Nanobody design against an EAL domain-containing protein

The target, an EAL domain-containing protein from Pseudomonadota: MSMAFQPIVDNAKHQIYAYEALVRGPKEEPAGFILNQINDRNRYFFDQAARVTAIRLAAELGLSSSDCQTMLSINFMPNAIYNPKTCIRATIEAAKLYHFDLNRLIFEVAEAEKIVDRNHLMNIIDVYRYHGFTIAL

The starting nanobody: QVQLVESGGGLVQAGDSLRLSCAASGRTSSIDAMGWFRQAPGKERERVASIRSSSGSTDYADSVKGRFTISRDNAKRTLYLQMNTLKPEDTAVYYCAAADRDFWIYWGQGTQVTVSS

In silico complex, binder last:
């Protein structure tokens, strides 16, 4: 898989606030190419792979620089997460590996995700915010 | 959830006019503003013009005031940018954009405008 990065621009400041990582196929195929291959058996691995890929590619583009204040927004699948404490460890390890500040990561609920258990979603949000991540709904 | 599709770009001569269109579809009821941004090679994307959904009030970058006019047709869910007296420095990819609250988060794929001297 690969990523396209789309700007999120602050209306008041007229400056880029964040880049949203949008999943693509390995040959830059549209998101539907990848998303159509997701099922209940691979959903967690896909979610984890997407996070690591987004962080790695953003770092390669220079977004991880300590001089950079721009946020990285990553879409995630709450329904793929059974144990948010375990999930967030892998994300922290990836950010460490690629020298990306955790405070510059935004996790956004994927638009196509149908929320089945709202209490579970709130628990995920609480765990992520406790560790310094921003959640966008 | 919101899809934006630009059209109307092309190659023109300095002094010419061009009109860009942006068709919006999807959940447009949550859009607080629409606008046009542009990005020239090697430069950051910059705001050109915007229009607020609630008030219809417009805002323009200084470099285009008096030459460009933003407008919309709510019945057609279409945003327009009328560009008059085009200059070579207006050459860029022009993006239609939509804002949710304080952030521009929806973008079209862009349409190229090239102004030859």
């Amino acid at each position: 898989m690969s990523m396209a990065f789309q700007p999120i621009v602050d209306n008041a400041k007229h400056q880029i606030y964040a880049y949203e990582a949008l999943v693509r196929g390995p040959k830059e195929e549209p998101a539907g190419f990848i998303l159509n291959q997701i099922n209940d058996r691979n959903r967690y691995f896909f979610d984890q792979a997407a996070r690591v890929t987004a962080i790695r590619l953003a770092a390669e583009l220079g977004l991880s620089s300590s001089d950079c204040q721009t946020m990285l927004s990553i879409n995630f699948m709450p329904n793929a997460i059974y144990n948010p404490k375990t999930c967030i460890r892998a994300t922290i390890e990836a950010a460490k590996l690629y020298h990306f500040d955790l405070n510059r990561l935004i996790f956004e609920v994927a638009e196509a995700e149908k929320i089945v258990d709202r209490n579970h979603l709130m628990n995920i949000i609480d765990v992520y915010r406790y560790h310094g991540f921003t959640i966008a709904l | 959830q919101v899809q934006l599709v630009e059209s109307g770009g092309g190659l023109v001569q300095a002094g010419d006019s061009l009109r860009l269109s942006c068709a919006a579809s999807g959940r447009t009821s949550s859009i607080d503003a629409m606008g046009w941004f542009r990005q020239a090679p090697g430069k950051e994307r910059e705001r050109v013009a915007s229009i607020r959904s609630s008030s219809g009030s417009t805002d323009y970058a200084d470099s285009v005031k008096g030459r460009f006019t933003i407008s919309r047709d709510n019945a057609k869910r279409t945003l327009y940018l009328q560009m008059n007296t085009l200059k070579p420095e207006d050459t860029a990819v022009y993006y239609c954009a939509a804002a949710d609250r304080d952030f521009w988060i929806y973008w079209g794929q862009g349409t190229q405008v090239t102004v030859s001297s």

The site comprises target strand residues Q6 to D10, Y17, Y19, E20 and E108, and loop residues N11, H14 and I16. The nanobody's CDR3 lies along the I8 to N11 stretch, while its framework residues R45 and W107 rest against target P7. Both chains are numbered sequentially, without an antibody scheme. All structures and binding effects here are computed predictions, not measurements.

1. The first candidate combines S53->W, at a CDR2 position with no steady contact, and W104->F in CDR3. W104 pairs its backbone with target V9, packs against V9 and N11, and hydrogen-bonds to N11. Predicted binding is essentially unchanged, so the starting design remains the current lead. W53 makes no steady contact either. F104 keeps the pairing and packing, suggesting that the lost N11 hydrogen bond is dispensable, as is one from binder Q1 to target E111.

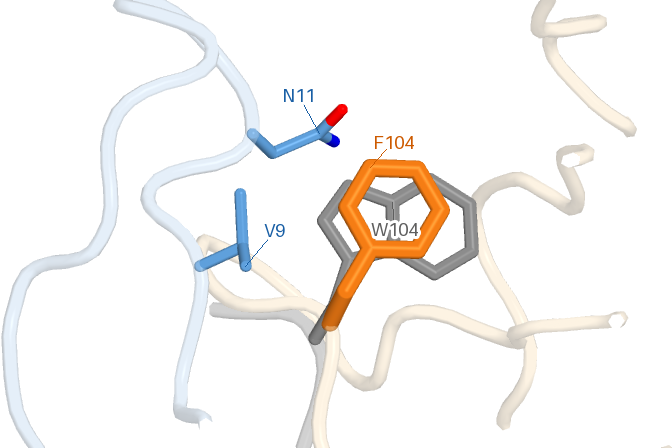
W104->F beside target V9 and N11, with the old side chain gray, the new one orange and target residues blue. These views use one predicted model apiece and draw its polar contacts as dashes; the description keeps to bonds found in a majority of the models.

2. D102->L and I105->T alter two CDR3 residues: D102 shares a backbone hydrogen bond with target N11, and I105 packs against I8. Predicted binding is sharply reduced, and no reliable pose emerges. The smaller threonine may cover I8 poorly, though leucine could also be responsible.

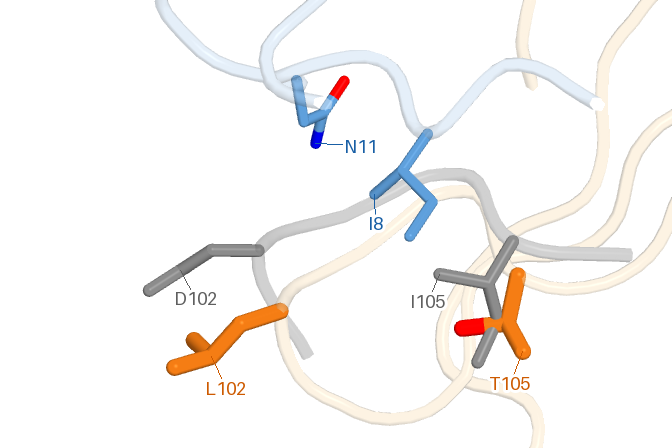
D102->L and I105->T, superposed on the lead's pose, with target I8 and N11.

3. The same positions now receive D102->H and I105->R. Predicted binding is greatly improved, and this becomes the current lead. H102 keeps the backbone bond, while R105 still packs against target I8 and adds salt bridges to E20 and E108. Binder D100 and R101 also gain backbone hydrogen bonds to N11. Arginine plausibly suits this spot because its aliphatic stem covers I8 while its charged tip reaches both carboxylates, although histidine may contribute too.

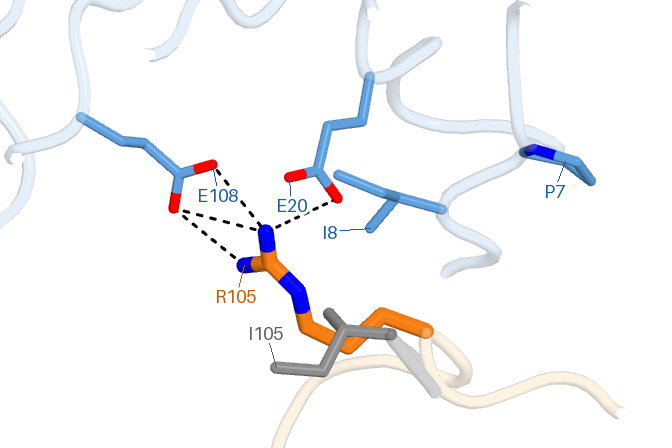
I105->R with target P7, I8, E20 and E108.

4. H102->Y and R105->M replace the residue bonded to the target's N11 backbone and the one bridging E20 and E108. There is no dependable pose, and predicted binding is greatly reduced. Methionine is long but uncharged, so missing salt bridges are a likely cause; tyrosine's part is unresolved.

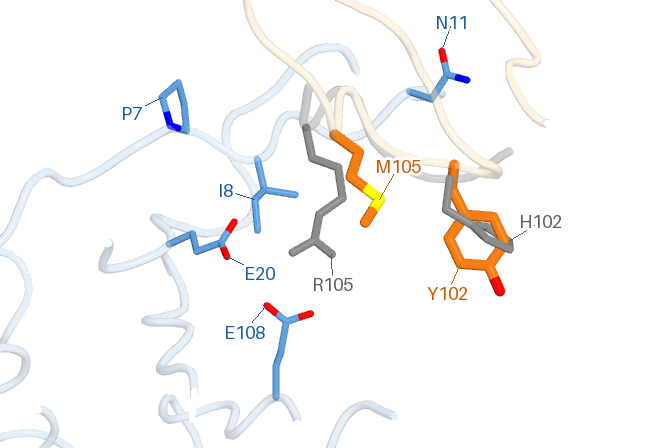
H102->Y and R105->M on the lead's pose, near target P7, I8, N11, E20 and E108.

5. D59->G changes a CDR2 residue with no steady contact, and F103->W enlarges the CDR3 ring lying against target I8, D10 and Y17. With predicted binding improved, both are carried forward. G59 stays out of contact and W103 touches the same three residues, while binder E44 now meets target I16 and W104 meets H14. The broader indole may fill this surface better, but an indirect effect of glycine is possible.

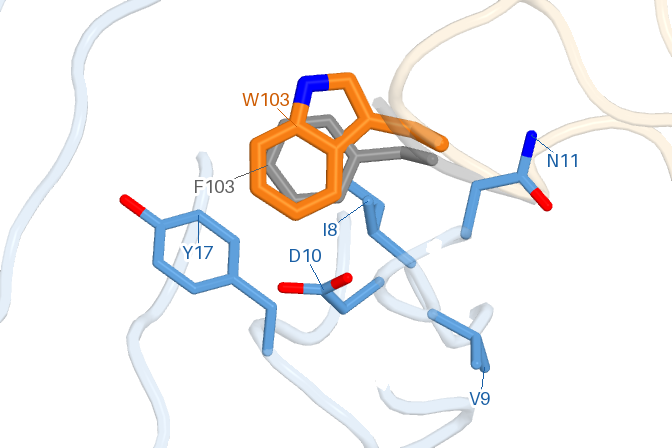
F103->W among target I8, V9, D10, N11 and Y17.

6. Next come A99->N, where the CDR3 alanine only grazes target N11, and W103->D, at the ring covering I8, D10 and Y17. Predicted binding is heavily reduced, with no trustworthy placement. Aspartate would remove the aromatic surface and put negative charge near target D10; asparagine might also crowd the loop.

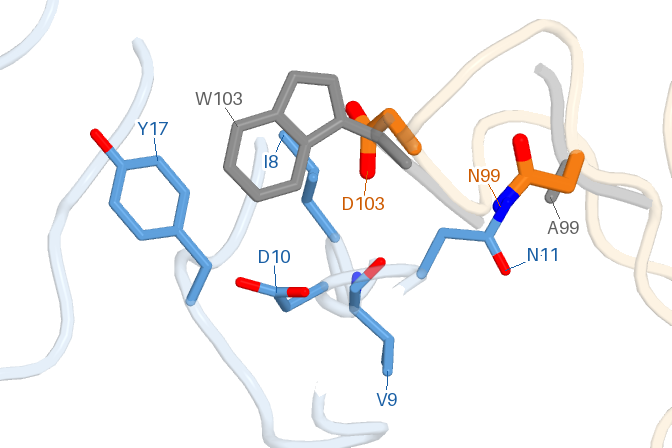
A99->N and W103->D on the lead's pose, with target I8, V9, D10, N11 and Y17.

7. W103->M and R105->I put aliphatic side chains in place of the ring against target Y17 and the arginine between E20 and E108. This candidate's predicted binding is greatly reduced, and its pose is uncertain. Hydrophobicity alone seems a poor substitute for a flat ring and a positive charge together.

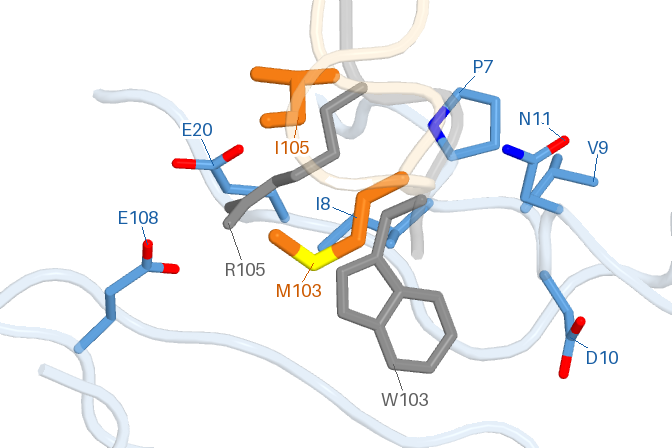
W103->M and R105->I on the lead's pose, with target P7 to N11, E20 and E108.

8. W104->F returns, now with Y106->D. In the current lead, W104 touches target V9, N11 and H14, while its CDR3 neighbour Y106 has no steady contact. Predicted binding is improved, and the pair is adopted. F104 retains the V9 backbone pairing and the packing on V9 and N11, but gives up H14 and the N11 hydrogen bond. Binder D32 and A99 now engage N11, perhaps because the smaller ring lets it settle closer. D106 makes no steady contact, yet may matter, since F104 brought no gain in the first candidate.

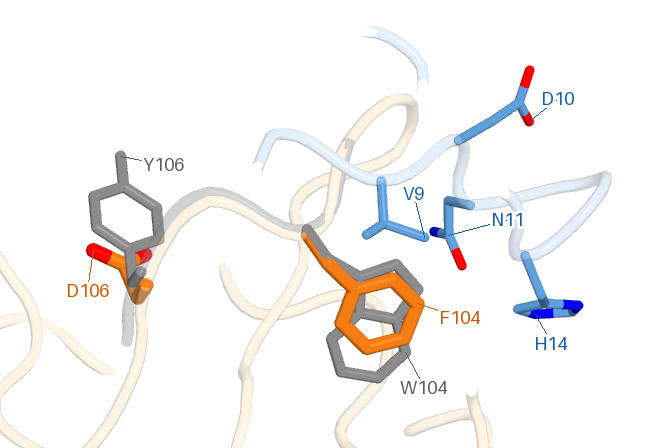
W104->F and Y106->D with target V9, D10, N11 and H14.

9. D32->S shortens the CDR1 residue hydrogen-bonded to target N11, and S50->D alters a CDR2 residue that just brushes H14. Predicted binding is about unchanged, and the current lead stays. Serine keeps the hydrogen bond, so charge appears unnecessary at 32; D50 remains marginal.

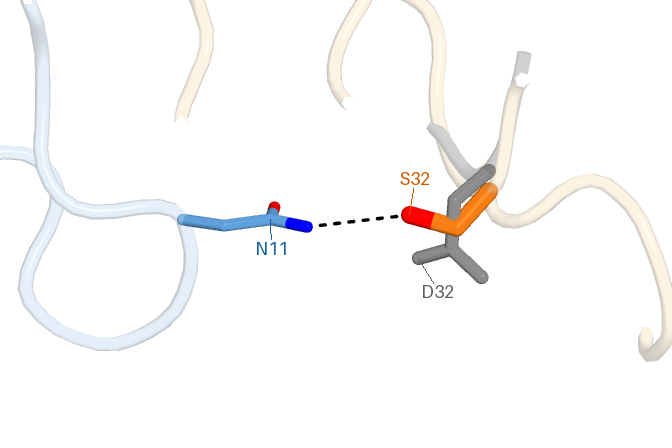
D32->S next to target N11.

10. D32->N and S50->G revisit that N11 hydrogen bond and glancing H14 contact. Again predicted binding is effectively unchanged, and neither is kept. N32 still bonds to target N11, while G50 has no steady contact, suggesting that position 50 contributes little.

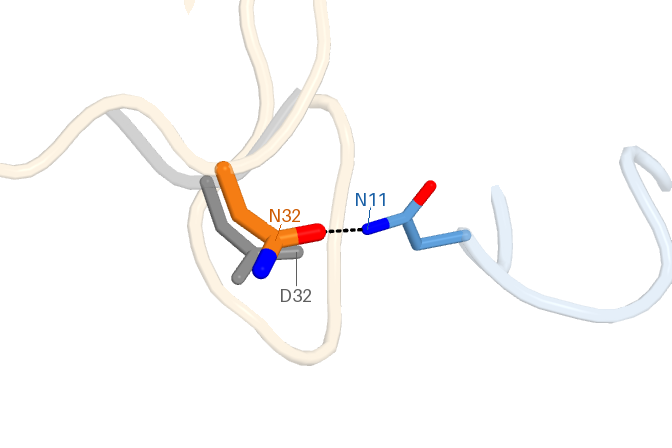
D32->N next to target N11.

11. D32->Y and R101->W introduce aromatics at two hydrogen-bond partners of target N11, the CDR3 arginine bonding through backbone. Predicted binding is strongly reduced. Both new residues only skim N11, and binder A99 loses its packing there. Bulky rings probably disturb the close fit around this small amide.

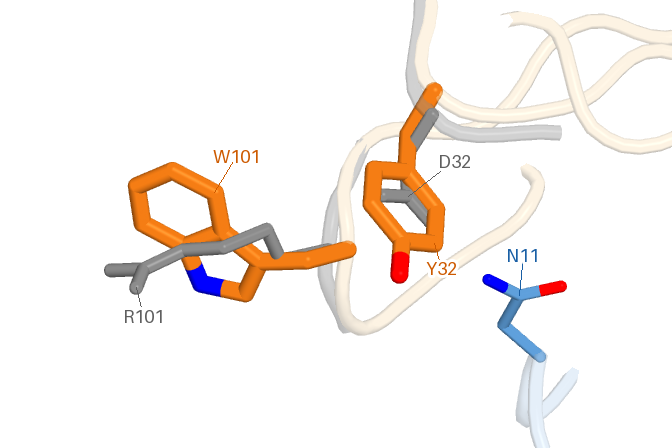
D32->Y and R101->W around target N11.

12. R52->Q replaces a CDR2 arginine that hydrogen-bonds to both the backbone and side chain of target N11, and R105->D reverses the charge facing E20 and E108. Predicted binding is drastically reduced, leaving no credible pose. Repulsion among the carboxylates is a likely reason, possibly compounded by lost N11 bonds.

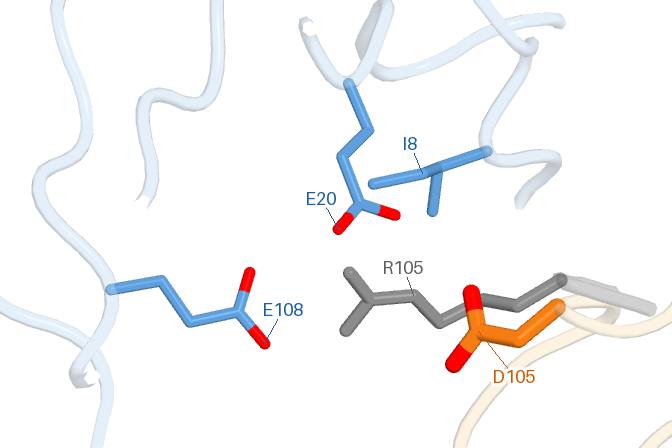
R105->D on the lead's pose, with target I8, E20 and E108.

13. H102->D and F104->K change the residues whose backbones pair with target N11 and V9; F104 also packs against both. No reliable pose is found, and predicted binding is greatly reduced. The starting design accommodates D102, which casts suspicion on lysine, a poor cover for V9, without proving the point.

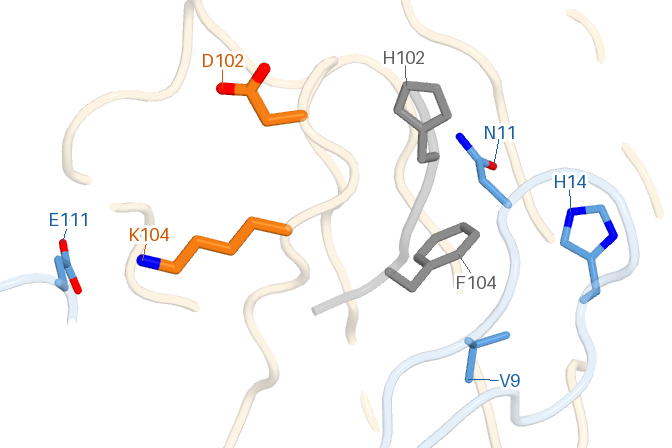
H102->D and F104->K on the lead's pose, with target V9, N11, H14 and E111.

14. D32->Y is paired with D100->Y, at a CDR3 residue that makes a backbone hydrogen bond to target N11. Predicted binding is much reduced. Y32 hardly reaches N11, Y100 has no steady contact, and binder A99 and R101 lose their N11 contacts. As in candidate 11, added bulk seems to disrupt this cluster.

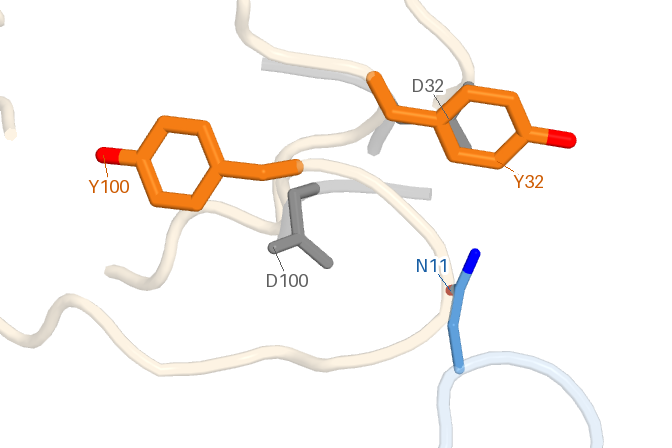
D32->Y and D100->Y around target N11.

15. H102->D and R105->I restore the starting residues at the N11 backbone bond and the two salt bridges. Predicted binding is sharply reduced, consistent with the gain in candidate 3. The complex no longer has a dependable pose, although the starting design has one with this pair; the contacts do not explain that difference.

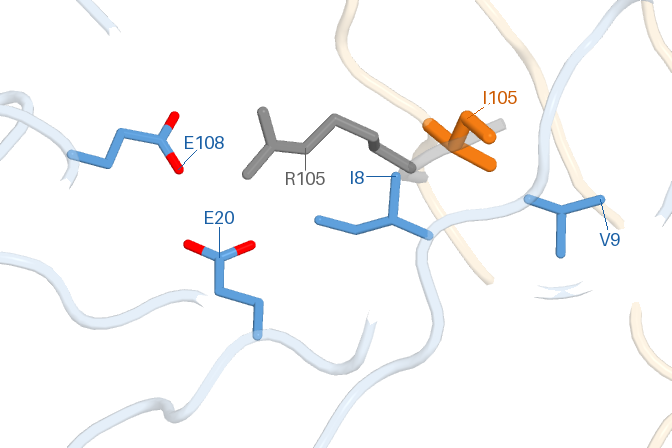
R105->I on the lead's pose, with target I8, V9, E20 and E108.

16. D100->N and R105->K are conservative replacements at a backbone bond to target N11 and at the bridges to E20 and E108. Predicted binding is reduced, though the pose survives. K105 packs against I8 but bridges only E108, perhaps because its amine spans less than a guanidinium. N100 and binder D32 also lose their N11 bonds, so lysine may not be solely responsible.

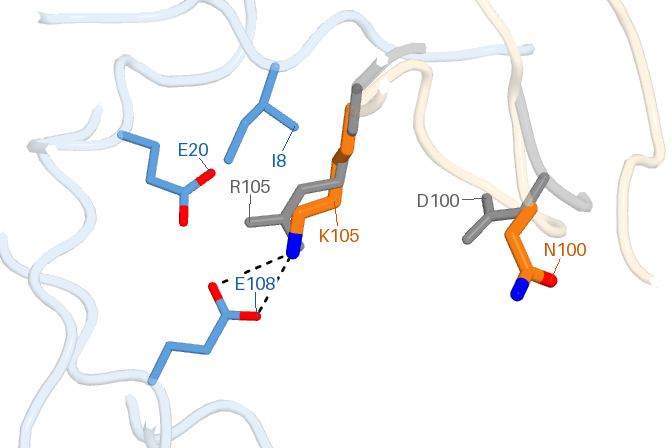
D100->N and R105->K with target I8, E20 and E108.

Candidate 8 is the best overall, carrying D59->G, D102->H, F103->W, W104->F, Y106->D and I105->R. Its predicted binding is greatly improved over the start, with a confidently modelled interface.

The final sequence: QVQLVESGGGLVQAGDSLRLSCAASGRTSSIDAMGWFRQAPGKERERVASIRSSSGSTGYADSVKGRFTISRDNAKRTLYLQMNTLKPEDTAVYYCAAADRHWFRDWGQGTQVTVSS

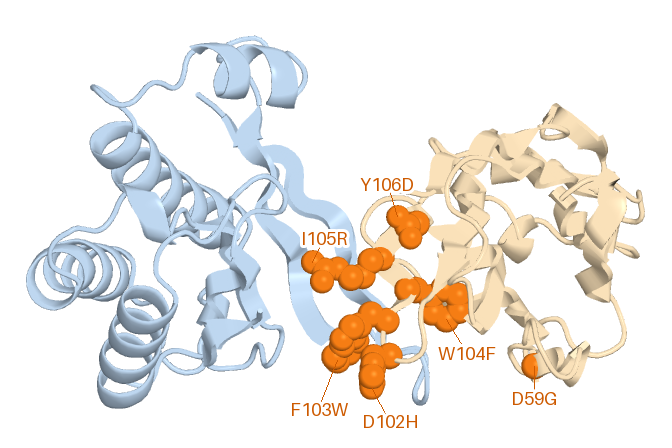
The final complex, target pale blue and binder pale orange, with side chains that differ from the start as orange spheres.

Against this target, the predictions favor a CDR3 whose backbone pairs with target V9 and N11 through positions 104 and 102, with histidine at 102 in the best designs. They favor a broad aromatic at 103 against I8, D10 and Y17, another aromatic at 104 over V9, and arginine at 105 to cover I8 and bridge both E20 and E108. Target N11 is best surrounded by hydrogen-bond partners: a small polar residue at 32, along with R52, D100 and R101. Framework F37, E44, R45, R47 and W107 supply further packing but are untested. Because replacements come in pairs, individual effects are inferred, but the predictions argue against bulky rings at 32, 100 and 101, non-aromatic residues at 103 or 104, and neutral or acidic residues at 105.